# Mutating an antibody Fv against a DUF192 domain-containing protein

The starting design is an antibody Fv modelled against strands and neighbouring loops of a DUF192 domain-containing protein from Acidimicrobiales. Structures and outcomes alike are computed rather than measured, with each mutation's effect inferred from the predicted interface.

Target sequence, possibly one domain of the protein: MALVPWLVRNGDVLASVETAATHRERRRGLIGRDPLDGVLRMRARSVHTFGMRVPIDVVTCVPTGASGYRVARVLTVVPRRVTRPSLTASVVFEAEAGSFRRWDVRAGDRLEVRGDD

Starting design: VH: EVQLQESGPSLVKPSQTLSLTCSVTGDSIEKREWSWIRKFPGNKLEYMGYIIRIRPLNYHPSLKSRISITRDTSKNQHYLQLSSVTTEDTATYYCANGPYKYWGEGTLVTVSA VL: DIVLTQSPATLSVTPGDSVSLSCRASQSVGDDLHWYQQKSHESPRLLIKYADELESGIPSRFSGSGSGTDFTLSINSVETEDFGMYFCQQSYSSTRTFGGGTKLEIK

Co-folded model of the target and the binder:
């Protein structure tokens, strides 16, 4: 049974985590996926929304350890856009628009992915 | 205000199973990560493992064969079971919301013949 | 497991002294190092998260520093309520571990 990791902030569980591990998965992001109940993690310094029909929420992060992250930016990205590449933030979490705002995720927050092992 | 309270027997015989309950008030256990930590005589702390939702995760390697962390959402409770105890398992047991913000009061469990 | 070694084991001070407590990790933990206080008959209390971030509600006389393998908890002008045990804890590894603790006691 595949273990599903969780995005956690200070012991608060925010969402389940799915990882885009291959180059193709990272390029596609949320494109063509069914509604996402959690977040999509990928190694990326920029995201695009070409092929999306609705806005998405994007959190860019600096990795701080094996499973830790510091939030650099929190964005809502409308369709047909590309974000400016980051020099330091190399991991992105994508989610349904409004998700990170509902969880009150802000720049400077520390996040963890728990259950990745 | 989130509050946690451990309950269970204070004395357990060697080879038996230690069973503890963590009762949580002030929040739903489904929203948070929950852990068990123990403090041995001599003030050594050991992180035993945690549960998110229905899945226990990251048991301490030395405990993997003997530990079970479970929950009952309807009672808003988490449970620790530690089988085949020895006197070396004598400790104060805490439940916590991760070991970050909310801790229970702790309960001393003595393993003695 | 990542071993955290705290020193000194016991530190005897007079209220008003400033002190530093050390935590050394057996391998780099980045800044995933946290500090807890435990007074007699109380549960542990988070003081510092991520090496140097003061937890809300904790007095500013507490501060943390370090990264990688060497970390320090500093208490500027110790107050009588500060006596007790201090523990470091790493969250770099999925198997989280605590240090052995430093006892801060009145001289």
């Amino acid at each position: 049974m595949a273990l599903v990791p969780w995005l956690v902030r200070n012991g608060d569980v925010l969402a389940s985590v799915e990882t885009a591990a291959t180059h193709r998965e990272r390029r596609r992001g949320l494109i063509g996926r069914d509604p996402l109940d959690g977040v999509l993690r990928m190694r990326a310094r920029s995201v695009h929304t070409f092929g999306m029909r609705v806005p998405i929420d994007v959190v860019t992060c600096v990795p701080t350890g094996a499973s830790g992250y510091r939030v650099a930016r929190v964005l809502t990205v409308v369709p047909r856009r590309v974000t400016r590449p980051s020099l330091t933030a190399s991991v992105v979490f994508e989610a349904e628009a409004g998700s990170f705002r509902r969880w009150d995720v802000r720049a400077g927050d520390r996040l963890e992915v728990r259950g990745d092992d | 205000e989130v509050q946690l309270q451990e309950s269970g027997p204070s004395l357990v015989k060697p080879s038996q199973t230690l069973s503890l309950t963590c009762s949580v008030t002030g929040d739903s256990i489904e929203k948070r990560e929950w852990s068990w930590i123990r403090k041995f005589p001599g003030n050594k702390l050991e992180y035993m493992g945690y549960i998110i939702r229905i899945r226990p995760l990251n048991y301490h390697p030395s405990l993997k064969s003997r530990i079970s962390i479970t929950r009952d959402t309807s009672k808003n409770q988490h449970y620790l079971q530690l089988s085949s105890v020895t006197t070396e398992d004598t400790a104060t047991y805490y439940c916590a919301n991760g070991p970050y913000k909310y801790w229970g009061e702790g309960t001393l469990v003595t393993v003695s013949a | 497991d990542i071993v955290l070694t705290q020193s000194p084991a016991t530190l005897s001070v007079t209220p008003g002294d400033s002190v530093s407590l050390s935590c050394r990790a057996s391998q780099s933990v980045g800044d995933d190092l946290h500090w807890y206080q435990q007074k007699s008959h109380e549960s542990p209390r988070l003081l510092i998260k991520y090496a140097d971030e003061l937890e809300s509600g904790i007095p500013s006389r507490f501060s943390g520093s370090g990264s990688g393998t060497d970390f320090t908890l500093s208490i500027n002008s110790v107050e009588t309520e500060d006596f007790g045990m201090y523990f470091c804890q790493q969250s770099y590894s999925s198997t989280r571990t605590f240090g052995g603790g430093t006892k801060l006691e009145i001289k």

The prefixes H: and L: mark the binder's heavy and light chains, and unprefixed residues belong to the target. Numbering is sequential along each chain.

In CDR-H1, H:Lys31 and H:Glu33 form backbone-to-backbone hydrogen bonds with Val13 and Gly11, while salt bridges join H:Arg32 to Asp12 and H:Glu33 to Arg114. CDR-H2 covers Leu3, Trp6, Val13, Arg114 and Gly115, and the framework residue H:Tyr47 hydrogen-bonds to Arg114. From the light chain, L:Asp31, L:Tyr50 and L:Glu53 surround Arg110, and L:Arg96 pairs with Glu112 while lying near the like charge of Arg114.

## Round 1: H:Y50N and L:Y50L

Together, H:Y50N in CDR-H2 and L:Y50L in CDR-L2 are predicted to weaken binding. H:Tyr50 originally lies against Arg114 and L:Tyr50 against Arg110, and aromatic rings offer arginine a broad, flat surface. The variant cannot be placed reliably on the target, and neither mutation can be blamed individually. The starting design stays.

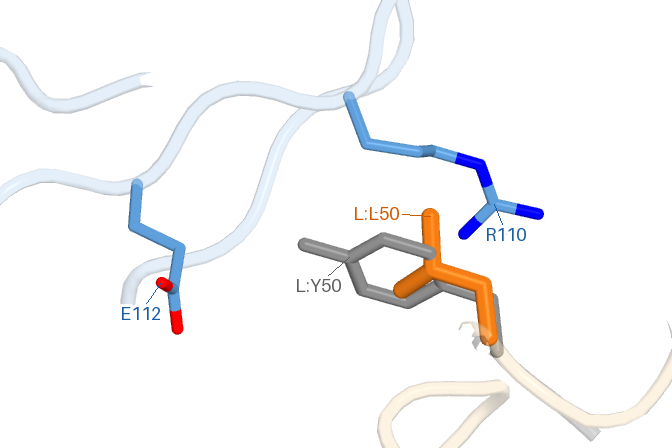
L:Y50L near Arg110 and Glu112, with the variant laid onto the earlier pose, the old side chain gray, the new one orange and target residues blue. Dashes in these pictures mark polar contacts in a single prediction; the text counts only contacts that most of the models share.

## Round 2: H:E33I

The modelled interaction gets weaker with H:E33I in CDR-H1. Isoleucine could in principle keep the backbone bond to Gly11, but not the salt bridge to Arg114. Lost charge is a plausible cause, although no dependable pose emerges to confirm it. The glutamate is kept.

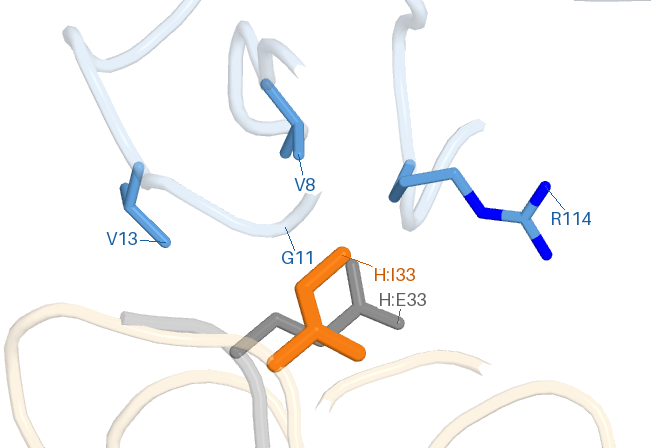
H:E33I beside Val8, Gly11, Val13 and Arg114.

## Round 3: H:R55D and L:Y50F

Combining H:R55D in CDR-H2 with L:Y50F is expected to reduce affinity. The first replaces a long side chain resting on Leu3 with a short acid, and the second removes the hydroxyl from the ring against Arg110. The variant's placement is uncertain and the effects cannot be separated. Both are dropped.

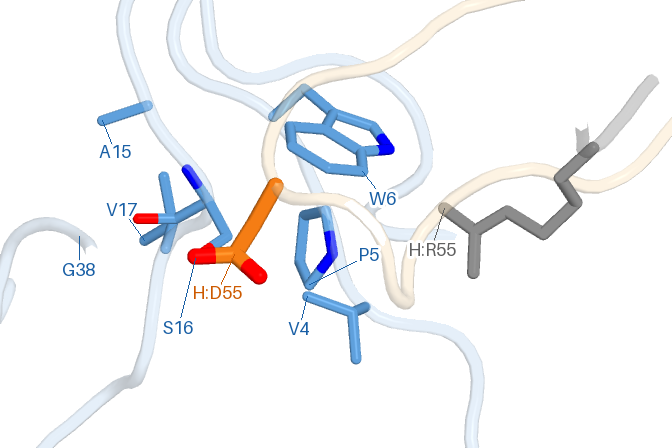
H:R55D laid onto the earlier pose, near target residues including Val4, Pro5 and Trp6.

## Round 4: L:S91T

L:S91T in CDR-L3 is predicted to diminish binding. The serine only grazes Glu112, and the variant has no reliable pose, so the contacts do not explain the loss. The starting design remains the best so far.

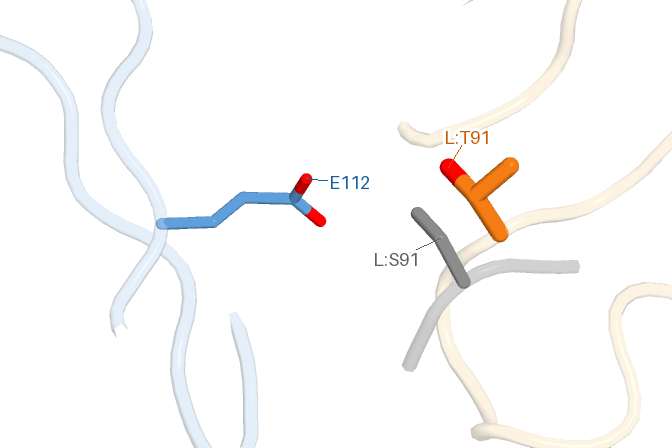
L:S91T next to Glu112.

## Round 5: L:D31Y

With L:D31Y in CDR-L1, predicted binding is essentially unchanged. The aspartate's salt bridge to Arg110 gives way to a tyrosine that merely brushes Thr64 and Arg110. That bridge seems dispensable, perhaps because Arg110 has another acidic partner in L:Glu53. The mutation is not adopted.

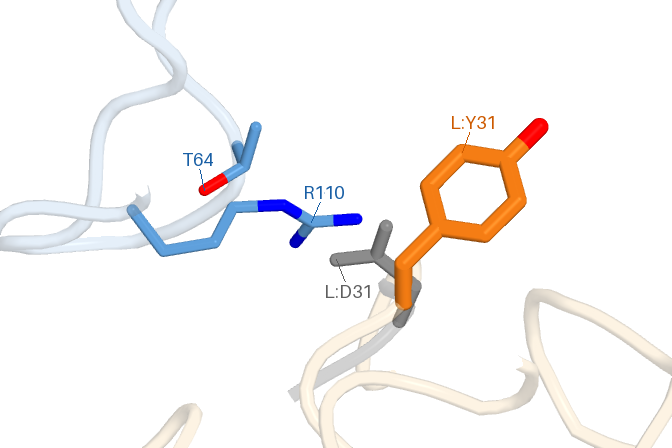
L:D31Y with Thr64 and Arg110.

## Round 6: H:R55Q and L:S93K

H:R55Q, paired with L:S93K in CDR-L3, is predicted to strengthen binding. Where H:Arg55 rests on Leu3, H:Gln55 lies against both Leu3 and Val4 and hydrogen-bonds to the Val4 backbone. A neutral amide plausibly suits this N-terminal stretch, which offers nonpolar side chains and polar backbone groups. Nearby, H:Leu57 gains packing against Leu3, and H:Glu33 against Arg114.

Neither L:Ser93 nor L:Lys93 touches the target consistently, but this round cannot apportion the gain. Both mutations are carried forward.

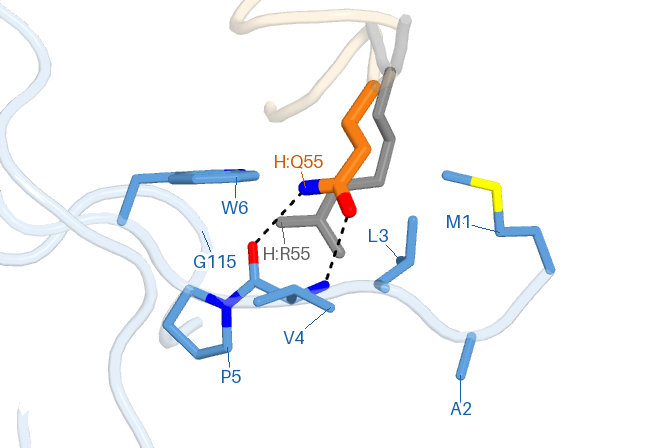
H:R55Q beside Met1 through Trp6 and Gly115.

## Round 7: L:D32N

L:D32N in CDR-L1 is expected to enhance affinity. The aspartate hardly reaches Thr64 and Gly65, whereas the asparagine hydrogen-bonds to the backbone of Thr64 in this target loop. An amide can donate a hydrogen bond where a carboxylate cannot, which may explain the gain. The mutation joins the best design so far.

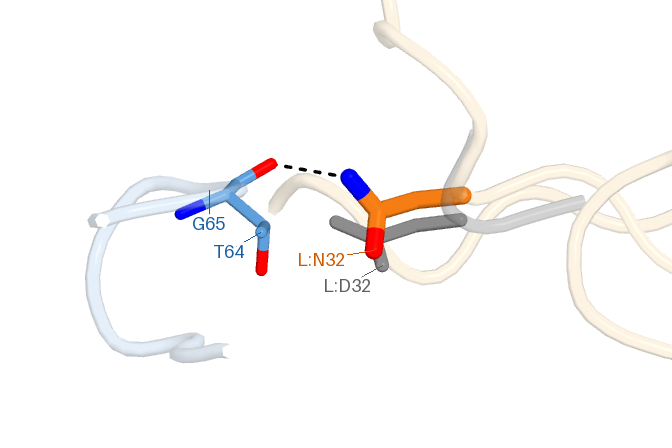
L:D32N with Thr64 and Gly65.

## Round 8: H:E33Q

H:E33Q is predicted to weaken binding sharply. Glutamine preserves the size of the glutamate that contacts Gly11 but lacks the charge that pairs with Arg114, and the variant finds no convincing pose. This suggests that shape alone is insufficient here, and H:Glu33 stays.

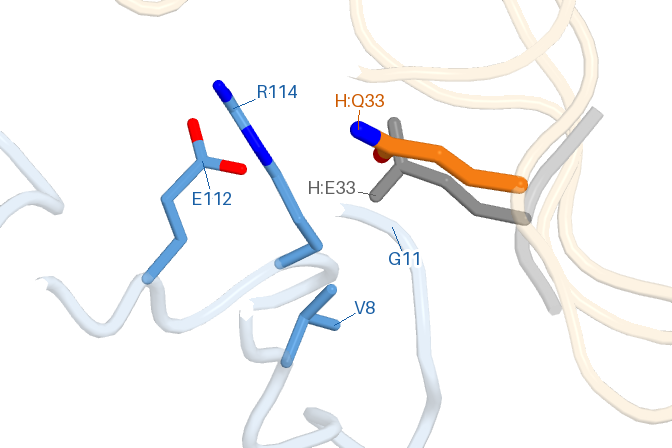
H:E33Q among Val8, Gly11, Glu112 and Arg114.

## Round 9: H:E33V

With H:E33V, the modelled interaction gets weaker. Valine keeps the backbone bond to Gly11 and sits against Val8 and Gly11, but Arg114 loses both the salt bridge and its hydrogen bond from H:Tyr47. Nonpolar contact apparently does not make up for the carboxylate, and the mutation is discarded.

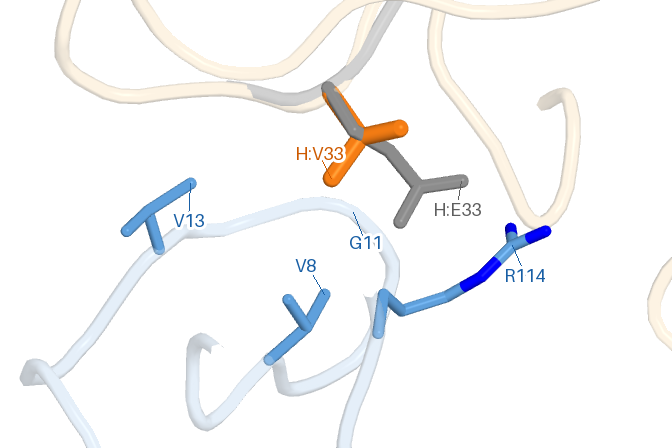
H:E33V with Val8, Gly11, Val13 and Arg114.

## Round 10: H:Y50N

On its own, H:Y50N leaves expected affinity about the same. The tyrosine lies on Arg114 and by now hydrogen-bonds to the Gly115 backbone. Asparagine only skims Arg114, and H:Leu57 loses contact with Leu3. This tolerance hints that L:Y50L was the costlier change in round 1, although the background differs. H:Tyr50 is retained.

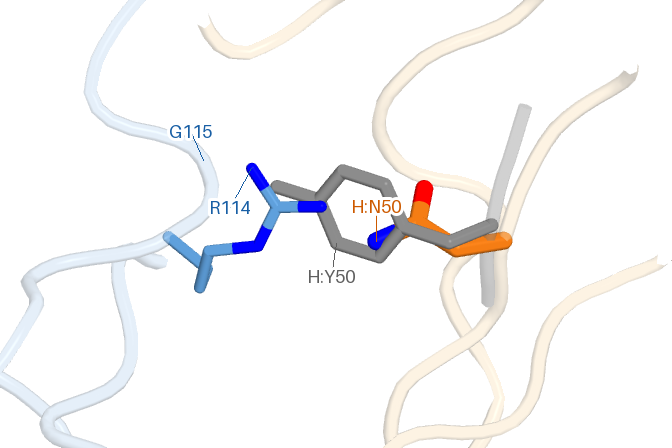
H:Y50N beside Arg114 and Gly115.

## Round 11: L:N32L and L:S91D

The pair L:N32L and L:S91D is expected to reduce affinity greatly. Leucine's side chain cannot replace the hydrogen bond to Thr64, and the new aspartate puts an acid where the serine grazes Glu112, inviting repulsion. Either could matter, but without a trustworthy pose both explanations are tentative. Neither mutation is kept.

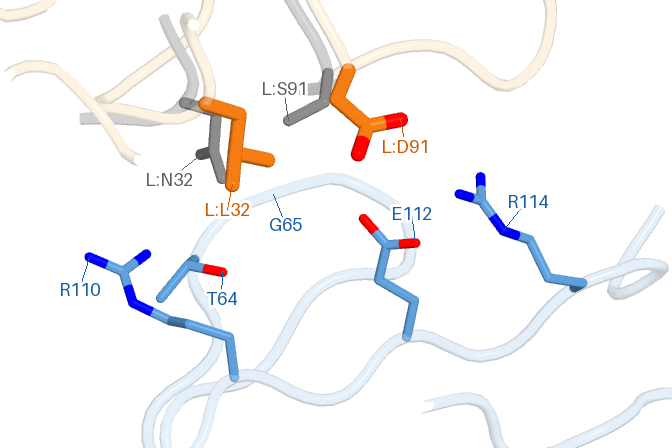
L:N32L and L:S91D with Thr64, Gly65, Arg110, Glu112 and Arg114.

## Round 12: H:Q55T and L:S91T

H:Q55T with L:S91T is predicted to diminish binding. The shorter H:Thr55 gives up the glutamine's contacts with Leu3 and Val4 and only brushes Trp6. L:Thr91, like the serine, scarcely meets Glu112. CDR-H3 also loses the backbone bond from H:Gly98 to Gly11 and the packing of H:Pro99 on Asn10. Since L:S91T was unfavorable alone, both mutations may contribute, and both are dropped.

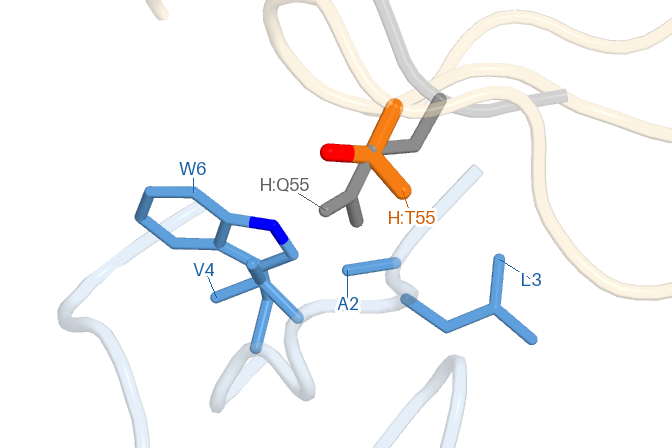
H:Q55T near Ala2, Leu3, Val4 and Trp6.

## Round 13: H:N97S

The modelled interaction holds steady with H:N97S in CDR-H3. At this stage the asparagine has only glancing contact with Asn10 and Gly11, so there is probably little to lose. Serine makes no lasting contact, while H:Arg32 gains a hydrogen bond to the Asn10 backbone and packing against Gly11. The asparagine stays.

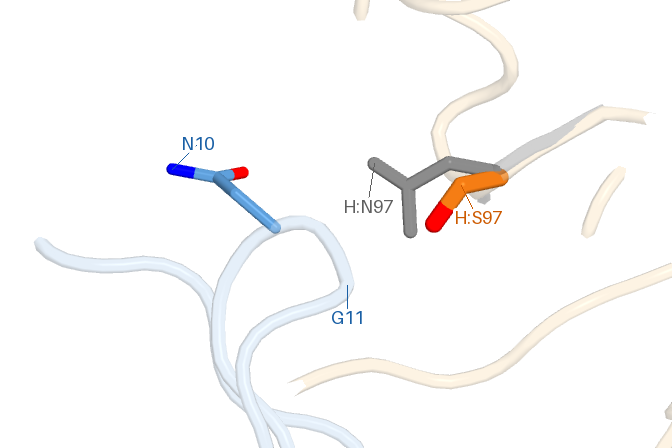
H:N97S beside Asn10 and Gly11.

## Round 14: H:P99Q

H:P99Q, also in CDR-H3, makes no clear difference to predicted binding. Glutamine rests against Asn10 as proline does. The hydrogen bonds from H:Tyr47 to Arg114 and from H:Gly98 to Gly11 disappear, suggesting that neither is essential. The best design so far is unchanged.

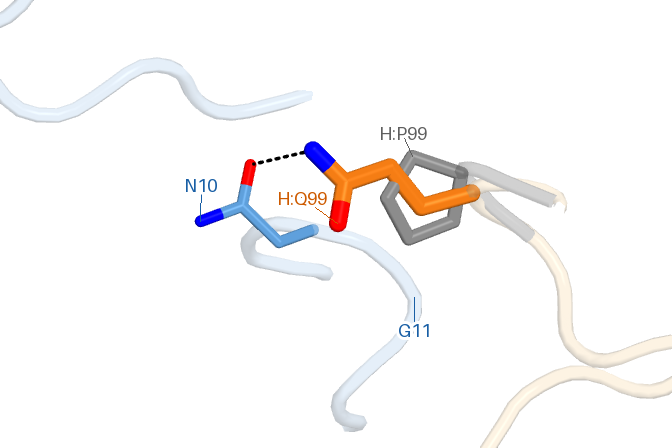
H:P99Q with Asn10 and Gly11.

## Round 15: H:Q55R

The reversion H:Q55R is predicted to weaken binding. Arginine still meets Leu3 but loses the packing and hydrogen bond at Val4. The contacts of H:Leu57 with Leu3 and H:Gly98 with Gly11 also go. Because L:Lys93 remains in place, this variant isolates a contribution from H:Gln55, which is kept.

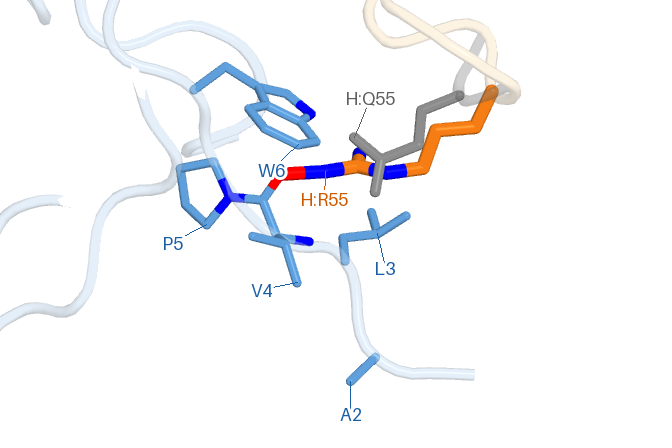
H:Q55R alongside Ala2 through Trp6.

## Round 16: H:I54D

The modelled interaction gets stronger with H:I54D in CDR-H2. The isoleucine leans on Met1, whereas the aspartate has no persistent target contact, so the contacts do not explain the gain. An acid may simply suit an exposed position next to H:Arg53. The mutation is carried forward.

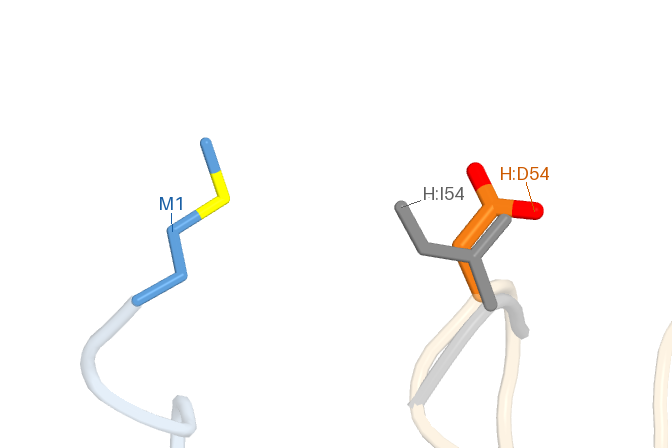
H:I54D shown with Met1.

## Round 17: H:N58G and L:Y92D

Together, H:N58G in CDR-H2 and L:Y92D in CDR-L3 are predicted to boost binding. H:Asn58 only grazes Asp117, and the glycine makes no stable contact. L:Tyr92 lies on Gly65 and shares a backbone bond with Ala66. L:Asp92 instead sits against Ala66, hydrogen-bonds to that residue's backbone and uses its own backbone to bond with Ser67. A small polar residue may fit this loop more closely.

Elsewhere, H:Leu57 gains packing on Arg114 and H:Tyr100 on Asn10. H:Glu33 loses its salt bridge to Arg114 and now lies near the like-charged Glu112, and the hydrogen bonds from H:Tyr47 to Arg114 and H:Tyr50 to Gly115 vanish. The net gain cannot be assigned to either mutation, and both enter the best design so far.

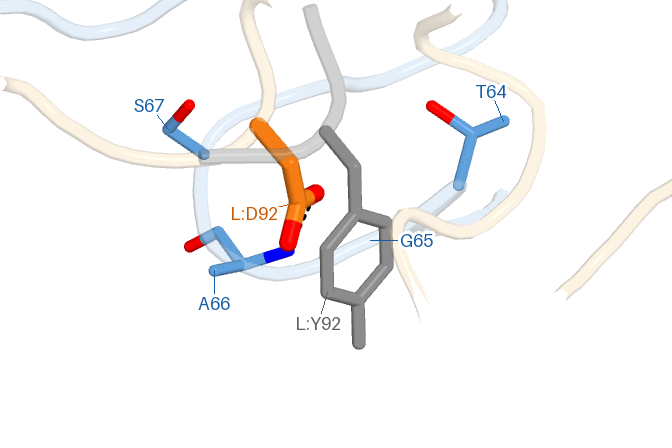
L:Y92D beside Thr64, Gly65, Ala66 and Ser67.

## Round 18: L:E53D

Expected affinity stays about level with L:E53D in CDR-L2. The glutamate packs against Arg110 and forms a salt bridge with it, while the shorter aspartate makes no sustained contact. As in round 5, Arg110 seems able to spare an acidic partner. The mutation is not adopted.

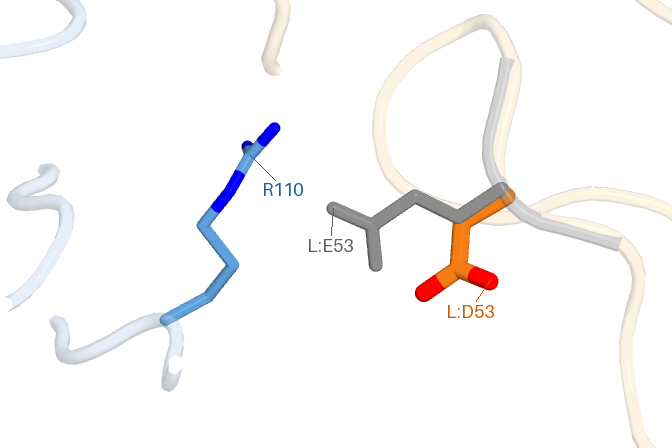
L:E53D shown with Arg110.

## The final design

The best design overall comes from round 17 and is predicted to bind far more strongly than the start. It carries H:I54D, H:R55Q, H:N58G, L:D32N, L:Y92D and L:S93K, and its interface is modelled with confidence.

Final design: VH: EVQLQESGPSLVKPSQTLSLTCSVTGDSIEKREWSWIRKFPGNKLEYMGYIIRDQPLGYHPSLKSRISITRDTSKNQHYLQLSSVTTEDTATYYCANGPYKYWGEGTLVTVSA VL: DIVLTQSPATLSVTPGDSVSLSCRASQSVGDNLHWYQQKSHESPRLLIKYADELESGIPSRFSGSGSGTDFTLSINSVETEDFGMYFCQQSDKSTRTFGGGTKLEIK

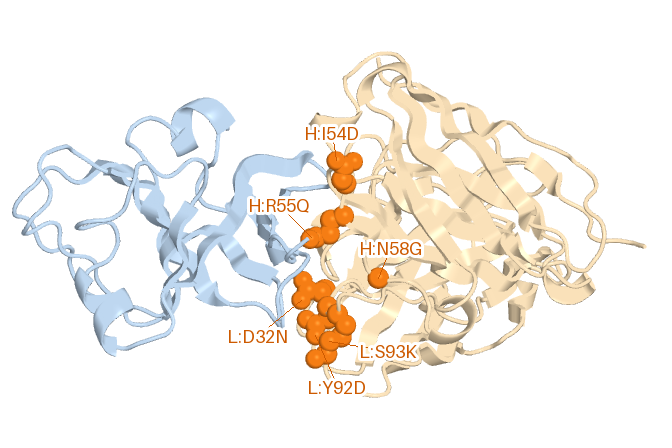
The whole final complex, with the target pale blue, the binder pale orange and side chains that differ from the start as orange spheres.

## What this target wants from a binder

The predictions favor polar side chains that hydrogen-bond to the backbone of the target's loops. The clearest cases are the amides H:Gln55, at Val4, and L:Asn32, at Thr64, each supported by a single mutation. H:Asp54 is also preferred to isoleucine, for reasons the contacts leave open. L:Asp92 engages Ala66 and Ser67, and L:Lys93 ends up against Ala66 with its backbone bonded to Arg114, but these residues, like H:Gly58, arrive only in paired mutations.

The modelled core rests on backbone pairing of H:Lys31 and H:Glu33 with Val13 and Gly11, nonpolar packing of H:Ile52 against Trp6, Val13 and Arg114, and salt bridges from H:Arg32 to Asp12 and L:Arg96 to Glu112. Of these binder residues only H:Glu33 is tested, and it is favored over isoleucine, valine and especially glutamine. Its bridge to Arg114 is absent from the final model, so that pairing may not be the whole reason.

Around Arg110, the predictions tolerate replacing either L:Asp31 or L:Glu53, while both paired variants that alter L:Tyr50 fare worse, making tyrosine the cautious choice. The single substitutions tried at H:Tyr50, H:Asn97 and H:Pro99 are neutral. The predictions argue against removing the acid of H:Glu33, exchanging H:Gln55 for arginine, giving up the amide of L:Asn32, or enlarging L:Ser91, where even threonine is expected to reduce affinity.